User: The target is a tail assembly chaperone from Rhizobiaceae: MTFKLFSELTFPWPVKVMEPDPAKPGRHILREFEVTFAILPPERIQASRDARLAILKKMDRKIVGEDGAEEPLGLDELKLIQAELEEHDKGAVQDVVRGWSKIVDADDGDKPIPFTDATFRALYAIERVKVGLLNAYEEAISQDRARLKN

The starting design is a 67-residue minibinder: SEEQIERIERIIRIIEMVIEEIEEIRDNPDNIDELRRLLRILATLLATLIAMIAEYIESIRRSRRRQ

Predicted complex (target, then binder):
Amino acid sequence: MTFKLFSELTFPWPVKVMEPDPAKPGRHILREFEVTFAILPPERIQASRDARLAILKKMDRKIVGEDGAEEPLGLDELKLIQAELEEHDKGAVQDVVRGWSKIVDADDGDKPIPFTDATFRALYAIERVKVGLLNAYEEAISQDRARLKN
Amino acid sequence: SEEQIERIERIIRIIEMVIEEIEEIRDNPDNIDELRRLLRILATLLATLIAMIAEYIESIRRSRRRQ
């Protein structure tokens, strides 16, 4: 039984990372690497967005201690919800990334860093890389939605 | 609906609380990680508010079409 003509389509996308220039204080330089994104079925993208929205809706609920007492969410509750949202976003990006290139380990002879779950987690933990990946993800999704807008 | 307006007002009060906390800690460099965290929370709250306002406007448009 042979079927799989297009089991999964992928495309490369630049990830732009803004880094401070150690040689020029107060200046920043743009670094790039490349990720390979998968094209997911629209229903999986929508399910991810619905899950994200459900997390966001937790921010408008009240903690009701007693009747008539208005207790908006406190800072600790907001931090928990934000952590849940950020974990969701990490998973959403990880779910569509299939590989990368042009990432090297400067501390190990500029050897390419292989794409693995462990290296993805390590790079995503770097704030400026996380921002770049999230921006790249949003750009790729927005371009696809704009193409379908007629 | 009255419920949608109350939810919007509640989000606005939460945003004000977060802004007050940001103002409390912003001048101490030891708080830079906490400040970044609060700014991310603020960005999330603003996105939530925008979505709630859009939903409210759409509900008004739906109600007027049914009348």

Where do they meet?

Advisor: Binder helices 1 and 2 lie against the target's M59, L75, L78 and the loop around L73, a greasy patch bordered by charged residues such as D60, K79 and E86. All structures and binding changes here are computational predictions, not observations.

User: What do R to Q at position 7 and M to S at position 17 do to the binder?

Advisor: Computed binding goes down sharply. In helix 1, R7 forms a salt bridge with target D60, and M17 rests against target G74 and L75. The variant cannot be placed reliably; the lost charge, the lost bulk or both may be responsible.

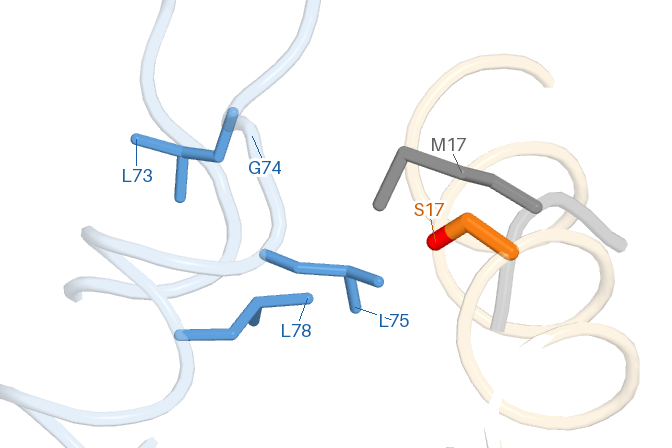
M to S at position 17 near target G74 and L75, with the old side chain gray, the new one orange and target residues blue. In every panel, a dashed line is a polar contact in that particular model; some don't hold up in repeat predictions, and the text doesn't count them.

User: And M to I at position 17 with E to F at position 34?

Advisor: This pair is predicted to impair binding severely. Branched isoleucine replaces flexible methionine beside target L75, and phenylalanine cannot keep helix 2's salt bridge to target K79. The new contacts are uncertain, and neither substitution can be singled out.

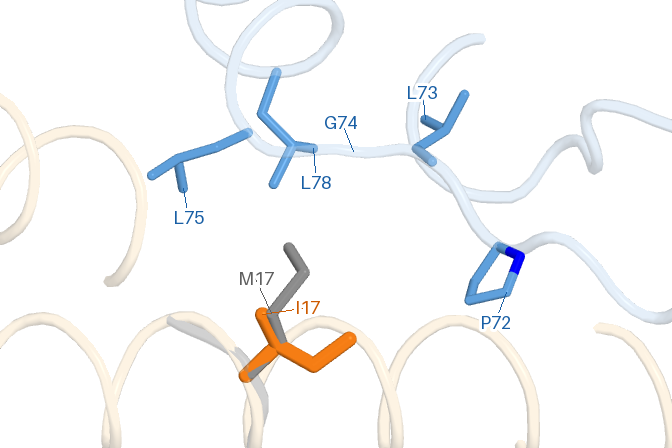
M to I at position 17, overlaid on the earlier pose near target G74 and L75.

User: What about I to Q at position 41?

Advisor: Computed binding falls steeply, leaving no dependable pose. In helix 2, I41 nestles against target L78, K79 and Q82, where a polar amide probably makes a poor substitute for hydrocarbon.

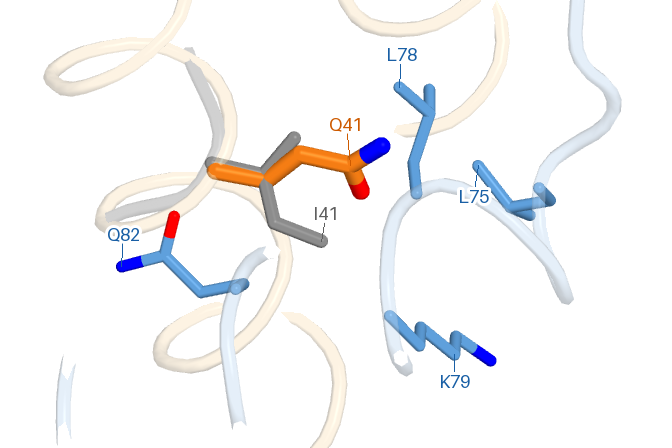
I to Q at position 41, overlaid on the earlier pose near target L78, K79 and Q82.

User: R to K at position 7 with I to E at position 14?

Advisor: Predicted binding is much weaker, and the binder's placement is unclear. Lysine keeps the positive charge that pairs with target D60, while glutamate brings a charge to where I14 touches target L73 and L78. Burying that charge could be costly, though this design does not isolate it.

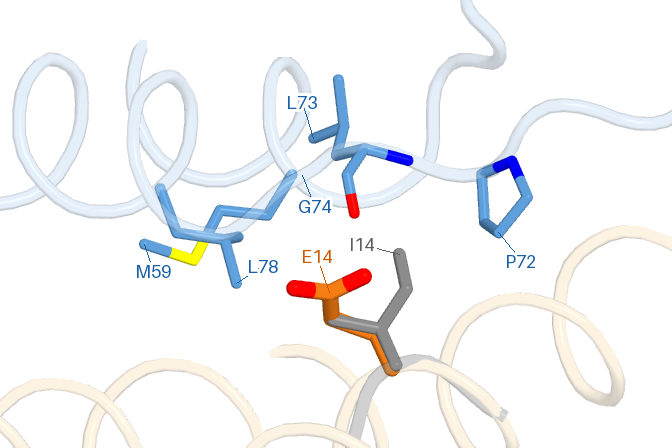
I to E at position 14, overlaid on the earlier pose near target L73 and L78.

User: How about V to F at position 18 with R to Y at position 40?

Advisor: Computed binding drops a long way, with no trustworthy arrangement. Binder V18 only grazes target L75 and L78, whereas R40 forms salt bridges with target E86 and E127. Phenylalanine may crowd its surroundings, and tyrosine lacks the charge for those bridges.

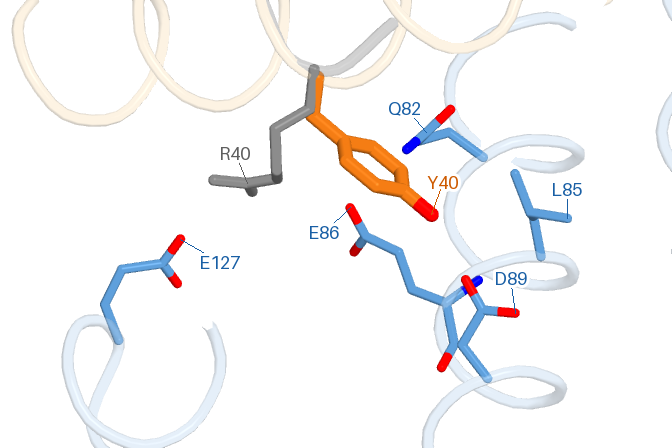
R to Y at position 40, overlaid on the earlier pose near target E86 and E127.

User: A to E at position 47?

Advisor: Computed binding goes up, making this the best design so far. In helix 2, A47 has no lasting contact, but E47 forms a salt bridge with target R52 and leans on L56. Binder E55 also pairs with target K57. These contacts may contribute, though their appearance does not show that they are needed.

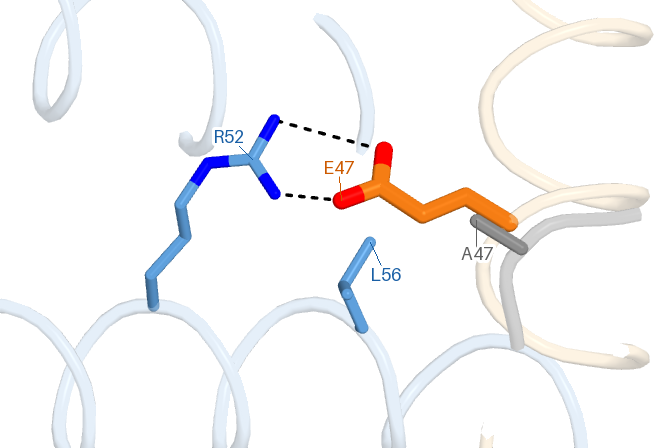
A to E at position 47 beside target R52 and L56.

User: Keeping E47, what does E to L at position 21 do?

Advisor: It is predicted to impair binding greatly. Either side chain touches target L75 from helix 1, but with leucine, binder M17 loses its hold on target G74 and L75. The damage may therefore lie in the neighboring packing.

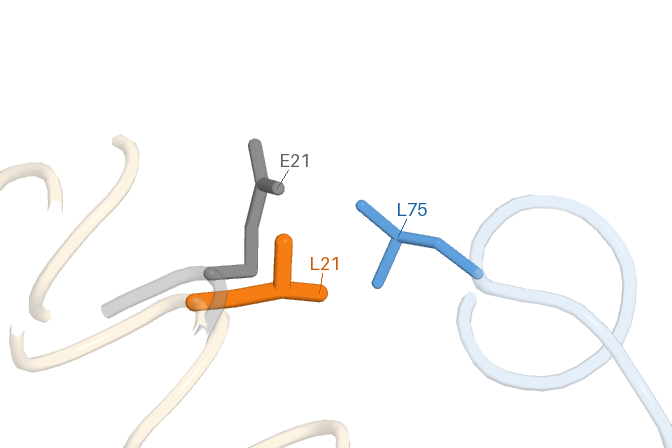
E to L at position 21 beside target L75.

User: E to K at position 58?

Advisor: Computed binding stays about level, so E58 remains. Neither residue steadily contacts the target from this part of helix 2, which probably explains why reversing the charge matters little.

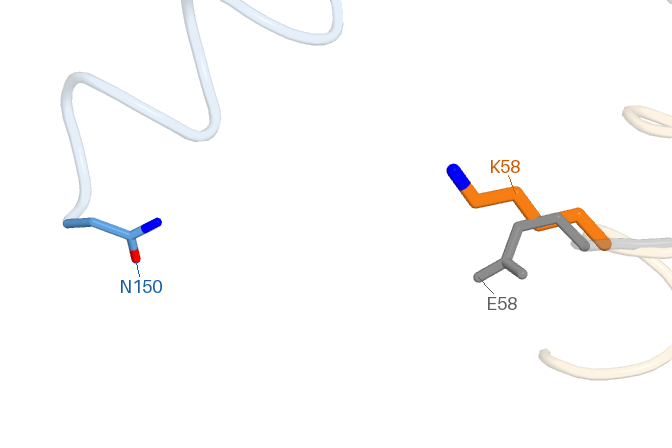
E to K at position 58, shown with target N150.

User: What about R to L at position 10 with V to E at position 18?

Advisor: Computed binding goes far down, and the pose is unresolved. In helix 1, R10 lies against target D60 and K62 and hydrogen-bonds to the D60 backbone. Leucine's side chain cannot make that bond, and E18 would put a charge near target L75 and L78. Either could hurt.

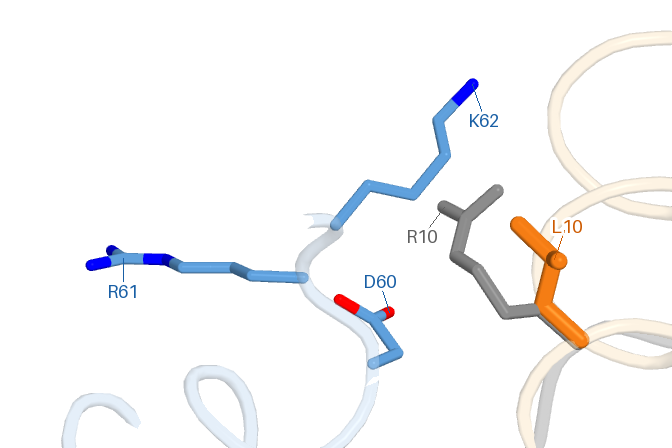
R to L at position 10, overlaid on the earlier pose near target D60 and K62.

User: E to W at position 47?

Advisor: This substitution is predicted to impair binding. The contacts with target R52 and L56 disappear, as does binder E55's bridge to target K57, and the bulky ring finds no stable contact in return.

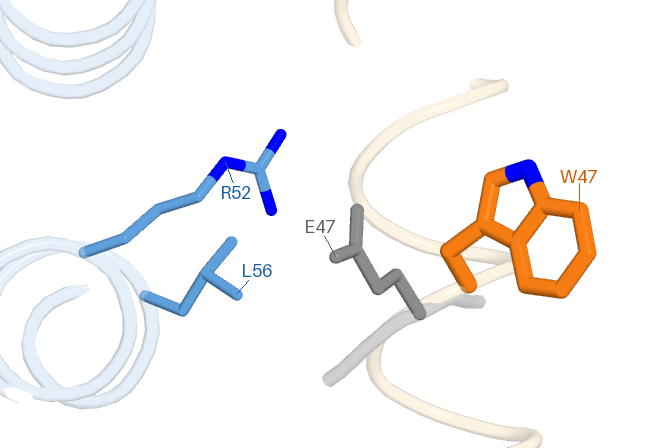
E to W at position 47 near target R52 and L56.

User: And E to S at position 21?

Advisor: Computed binding plunges, and the binder has no reliable placement. Serine may be too short to reach target L75 as E21 does. Since leucine also fares badly, glutamate's combination of length and charge may matter.

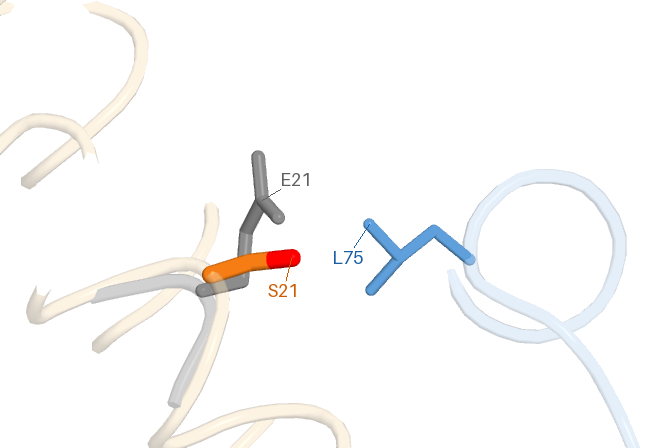
E to S at position 21, overlaid on the earlier pose near target L75.

User: E to G at position 47?

Advisor: Predicted binding is essentially unchanged, and E47 stays. Glycine gives up target R52 and L56, and binder E55 loses target K57, while binder L38 gains contact with target L75. That packing might compensate, but the salt bridges appear dispensable, so their loss alone does not explain the tryptophan result.

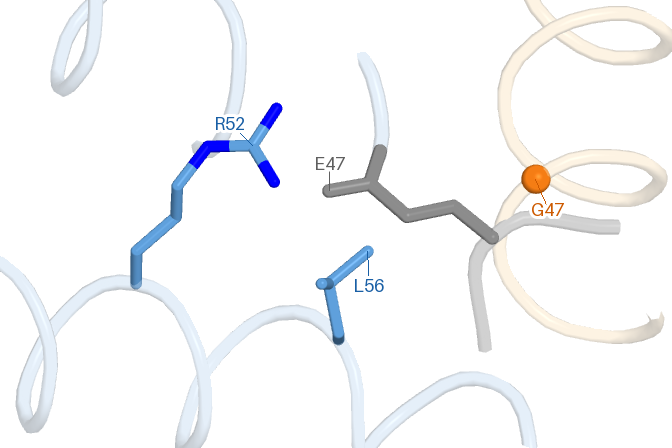
E to G at position 47 near target R52 and L56.

User: What does I to A at position 41 do?

Advisor: It sends computed binding down heavily, without a dependable pose. A methyl group probably cannot fill isoleucine's space against target L78, K79 and Q82. Together with the glutamine result, this suggests a need for both bulk and hydrophobicity.

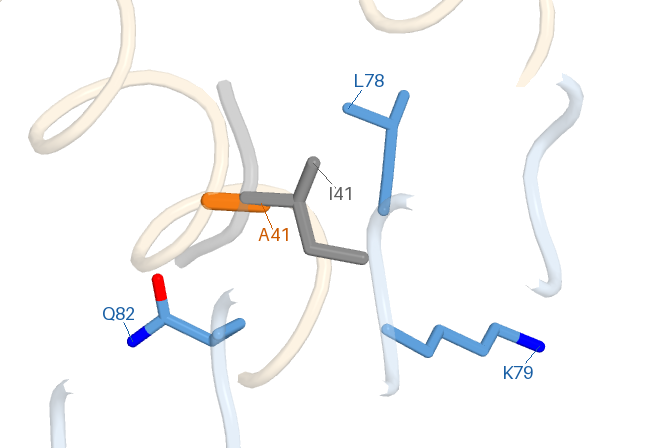
I to A at position 41 near target L78, K79 and Q82.

User: I to Y at position 14 with T to S at position 44?

Advisor: The pair is predicted to improve binding, and joins E47 in the best design so far. Where I14 touches target L78, Y14 lies against target M59, P72 and L73 and hydrogen-bonds to the backbone of R61 and L73. Tyrosine plausibly suits this loop by offering both a ring and a hydroxyl.

In helix 2, S44 keeps threonine's contact with target M59 and hydrogen bond to Q82 but loses L85, while binder L45 gains target L78. The substitutions come together, so neither earns the credit alone.

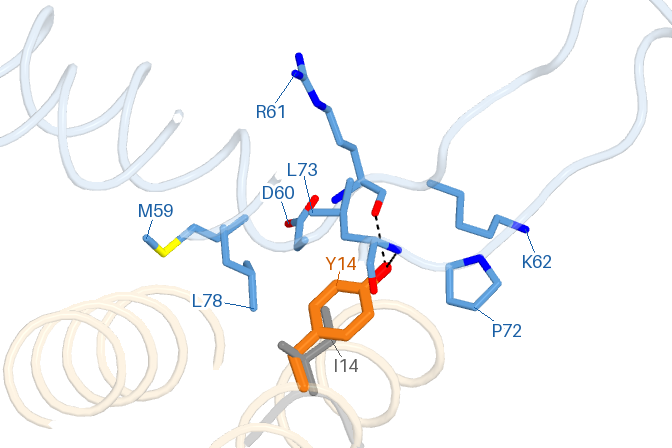
I to Y at position 14 among target M59, R61, P72 and L73.

User: From that design, R to E at position 37?

Advisor: Computed binding hardly moves, so R37 is kept. Both side chains lie along target K79 from helix 2. Glutamate removes a close pairing of positive charges, and the contacts do not explain why that brings no gain.

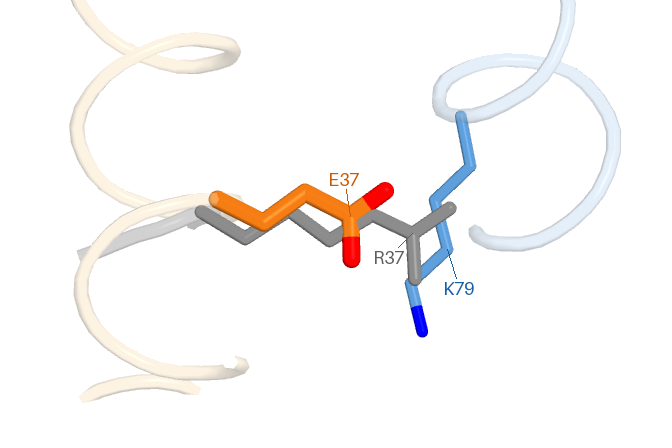
R to E at position 37 beside target K79.

User: V to W at position 18?

Advisor: A large drop in computed binding follows. Tryptophan presses against target L75 and L78, which valine only brushes, but binder M17 loses target G74 and binder L45 loses target L78. Binder R7 also nears the like-charged target K57. The large ring seems to disturb the surrounding fit.

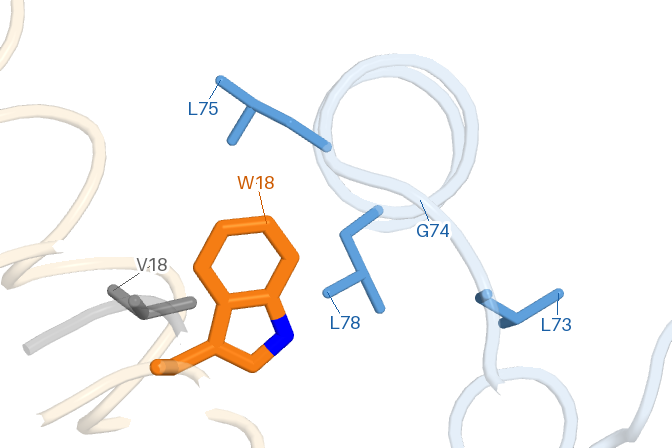
V to W at position 18 near target L75 and L78.

User: How does R to W at position 10 fare?

Advisor: Computed binding goes down. Tryptophan touches target K62 and P72 and removes the like-charge pairing with K62, but forfeits the hydrogen bond to the D60 backbone. Binder R7 again approaches target K57. The lost bond may be worth more than the added packing.

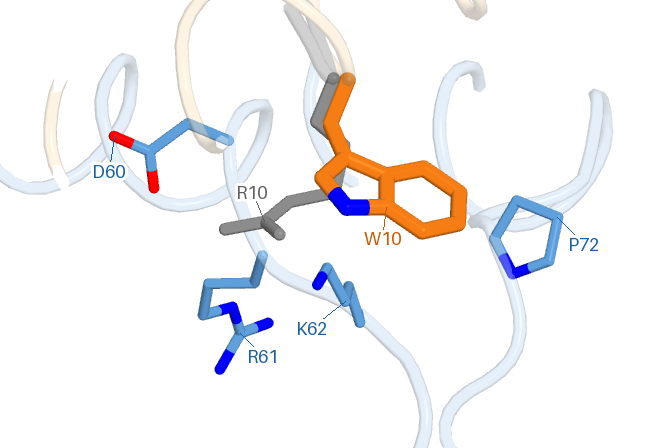
R to W at position 10 near target D60, K62 and P72.

User: R to Y at position 7 with R to H at position 40?

Advisor: Together they are predicted to impair binding badly. Y7 touches target D60 as R7 does, while H40 trades a salt bridge with target E86 for a hydrogen bond to E127. Binder Y14 gains target L78, but binder I11, S44 and L45 lose target D60, M59 and L78, respectively. The cost may be spread across the interface.

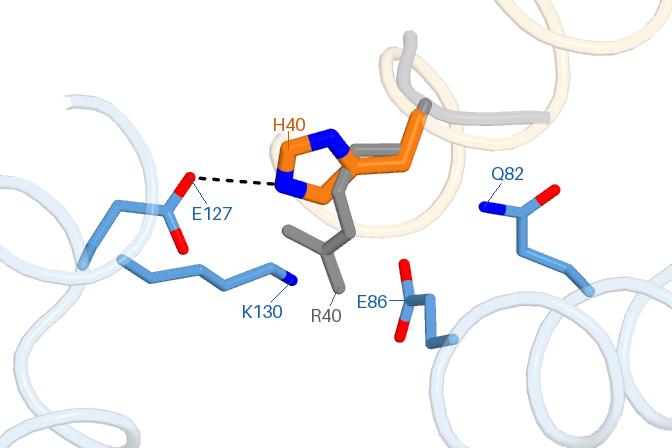
R to H at position 40 near target E86 and E127.

User: Y to R at position 14 with E to A at position 47?

Advisor: Computed binding declines. R14 hydrogen-bonds to the backbone of target M59 and R61 and still touches L73, but lacks the ring's packing against M59 and P72. A47 loses the bridge to target R52 and only skims L56. Either substitution may contribute.

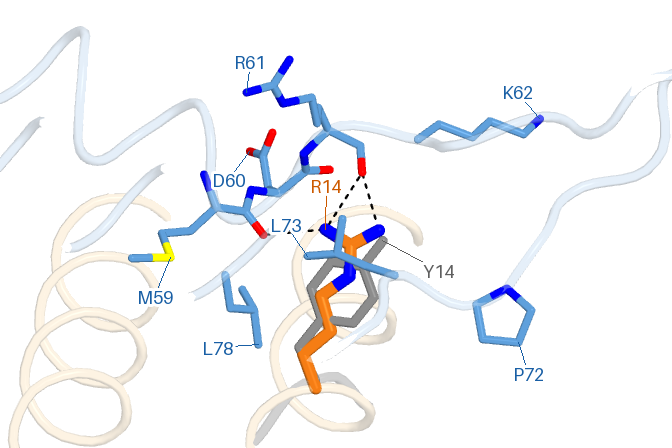
Y to R at position 14 among target M59, R61, P72 and L73.

User: Which design is best overall?

Advisor: The one with I to Y at position 14, T to S at position 44 and A to E at position 47. Its computed binding is far above the start's, and its interface is confidently predicted.

Its sequence is: SEEQIERIERIIRYIEMVIEEIEEIRDNPDNIDELRRLLRILASLLETLIAMIAEYIESIRRSRRRQ

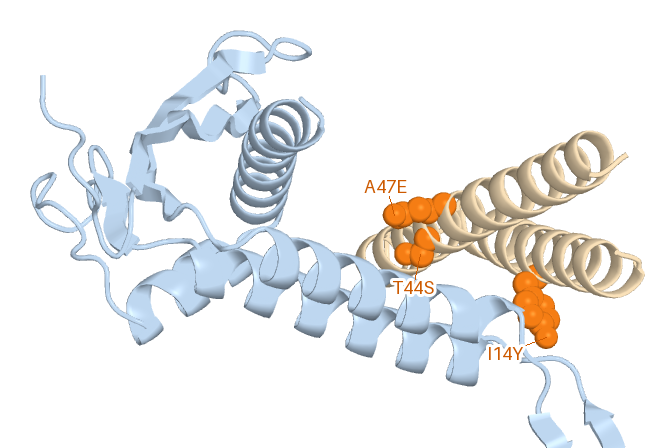
The final complex, with the target pale blue, the binder pale orange and side chains that differ from the start as orange spheres.

User: What does this target want from a binder?

Advisor: The predictions favor a snug hydrophobic center, with binder I41 against target L78, K79 and Q82, supported by binder M17 and L45. They favor Y14 along the target's loop, together with a small hydroxyl residue at position 44 for target Q82. Position 18 does best with compact valine, and position 21 with glutamate.

Around the edge, they favor binder R10 for the backbone of target D60 and R40 for target E86, although the evidence for R40, like that for M17, comes from paired substitutions. Position 47 accepts glutamate or glycine, and positions 37 and 58 tolerate charge reversal.

They argue against a small or polar residue at 41, leucine or serine at 21, and tryptophan at 10, 18 or 47. A larger or greasier side chain can touch this target and still lower predicted binding, apparently by costing its neighbors their contacts.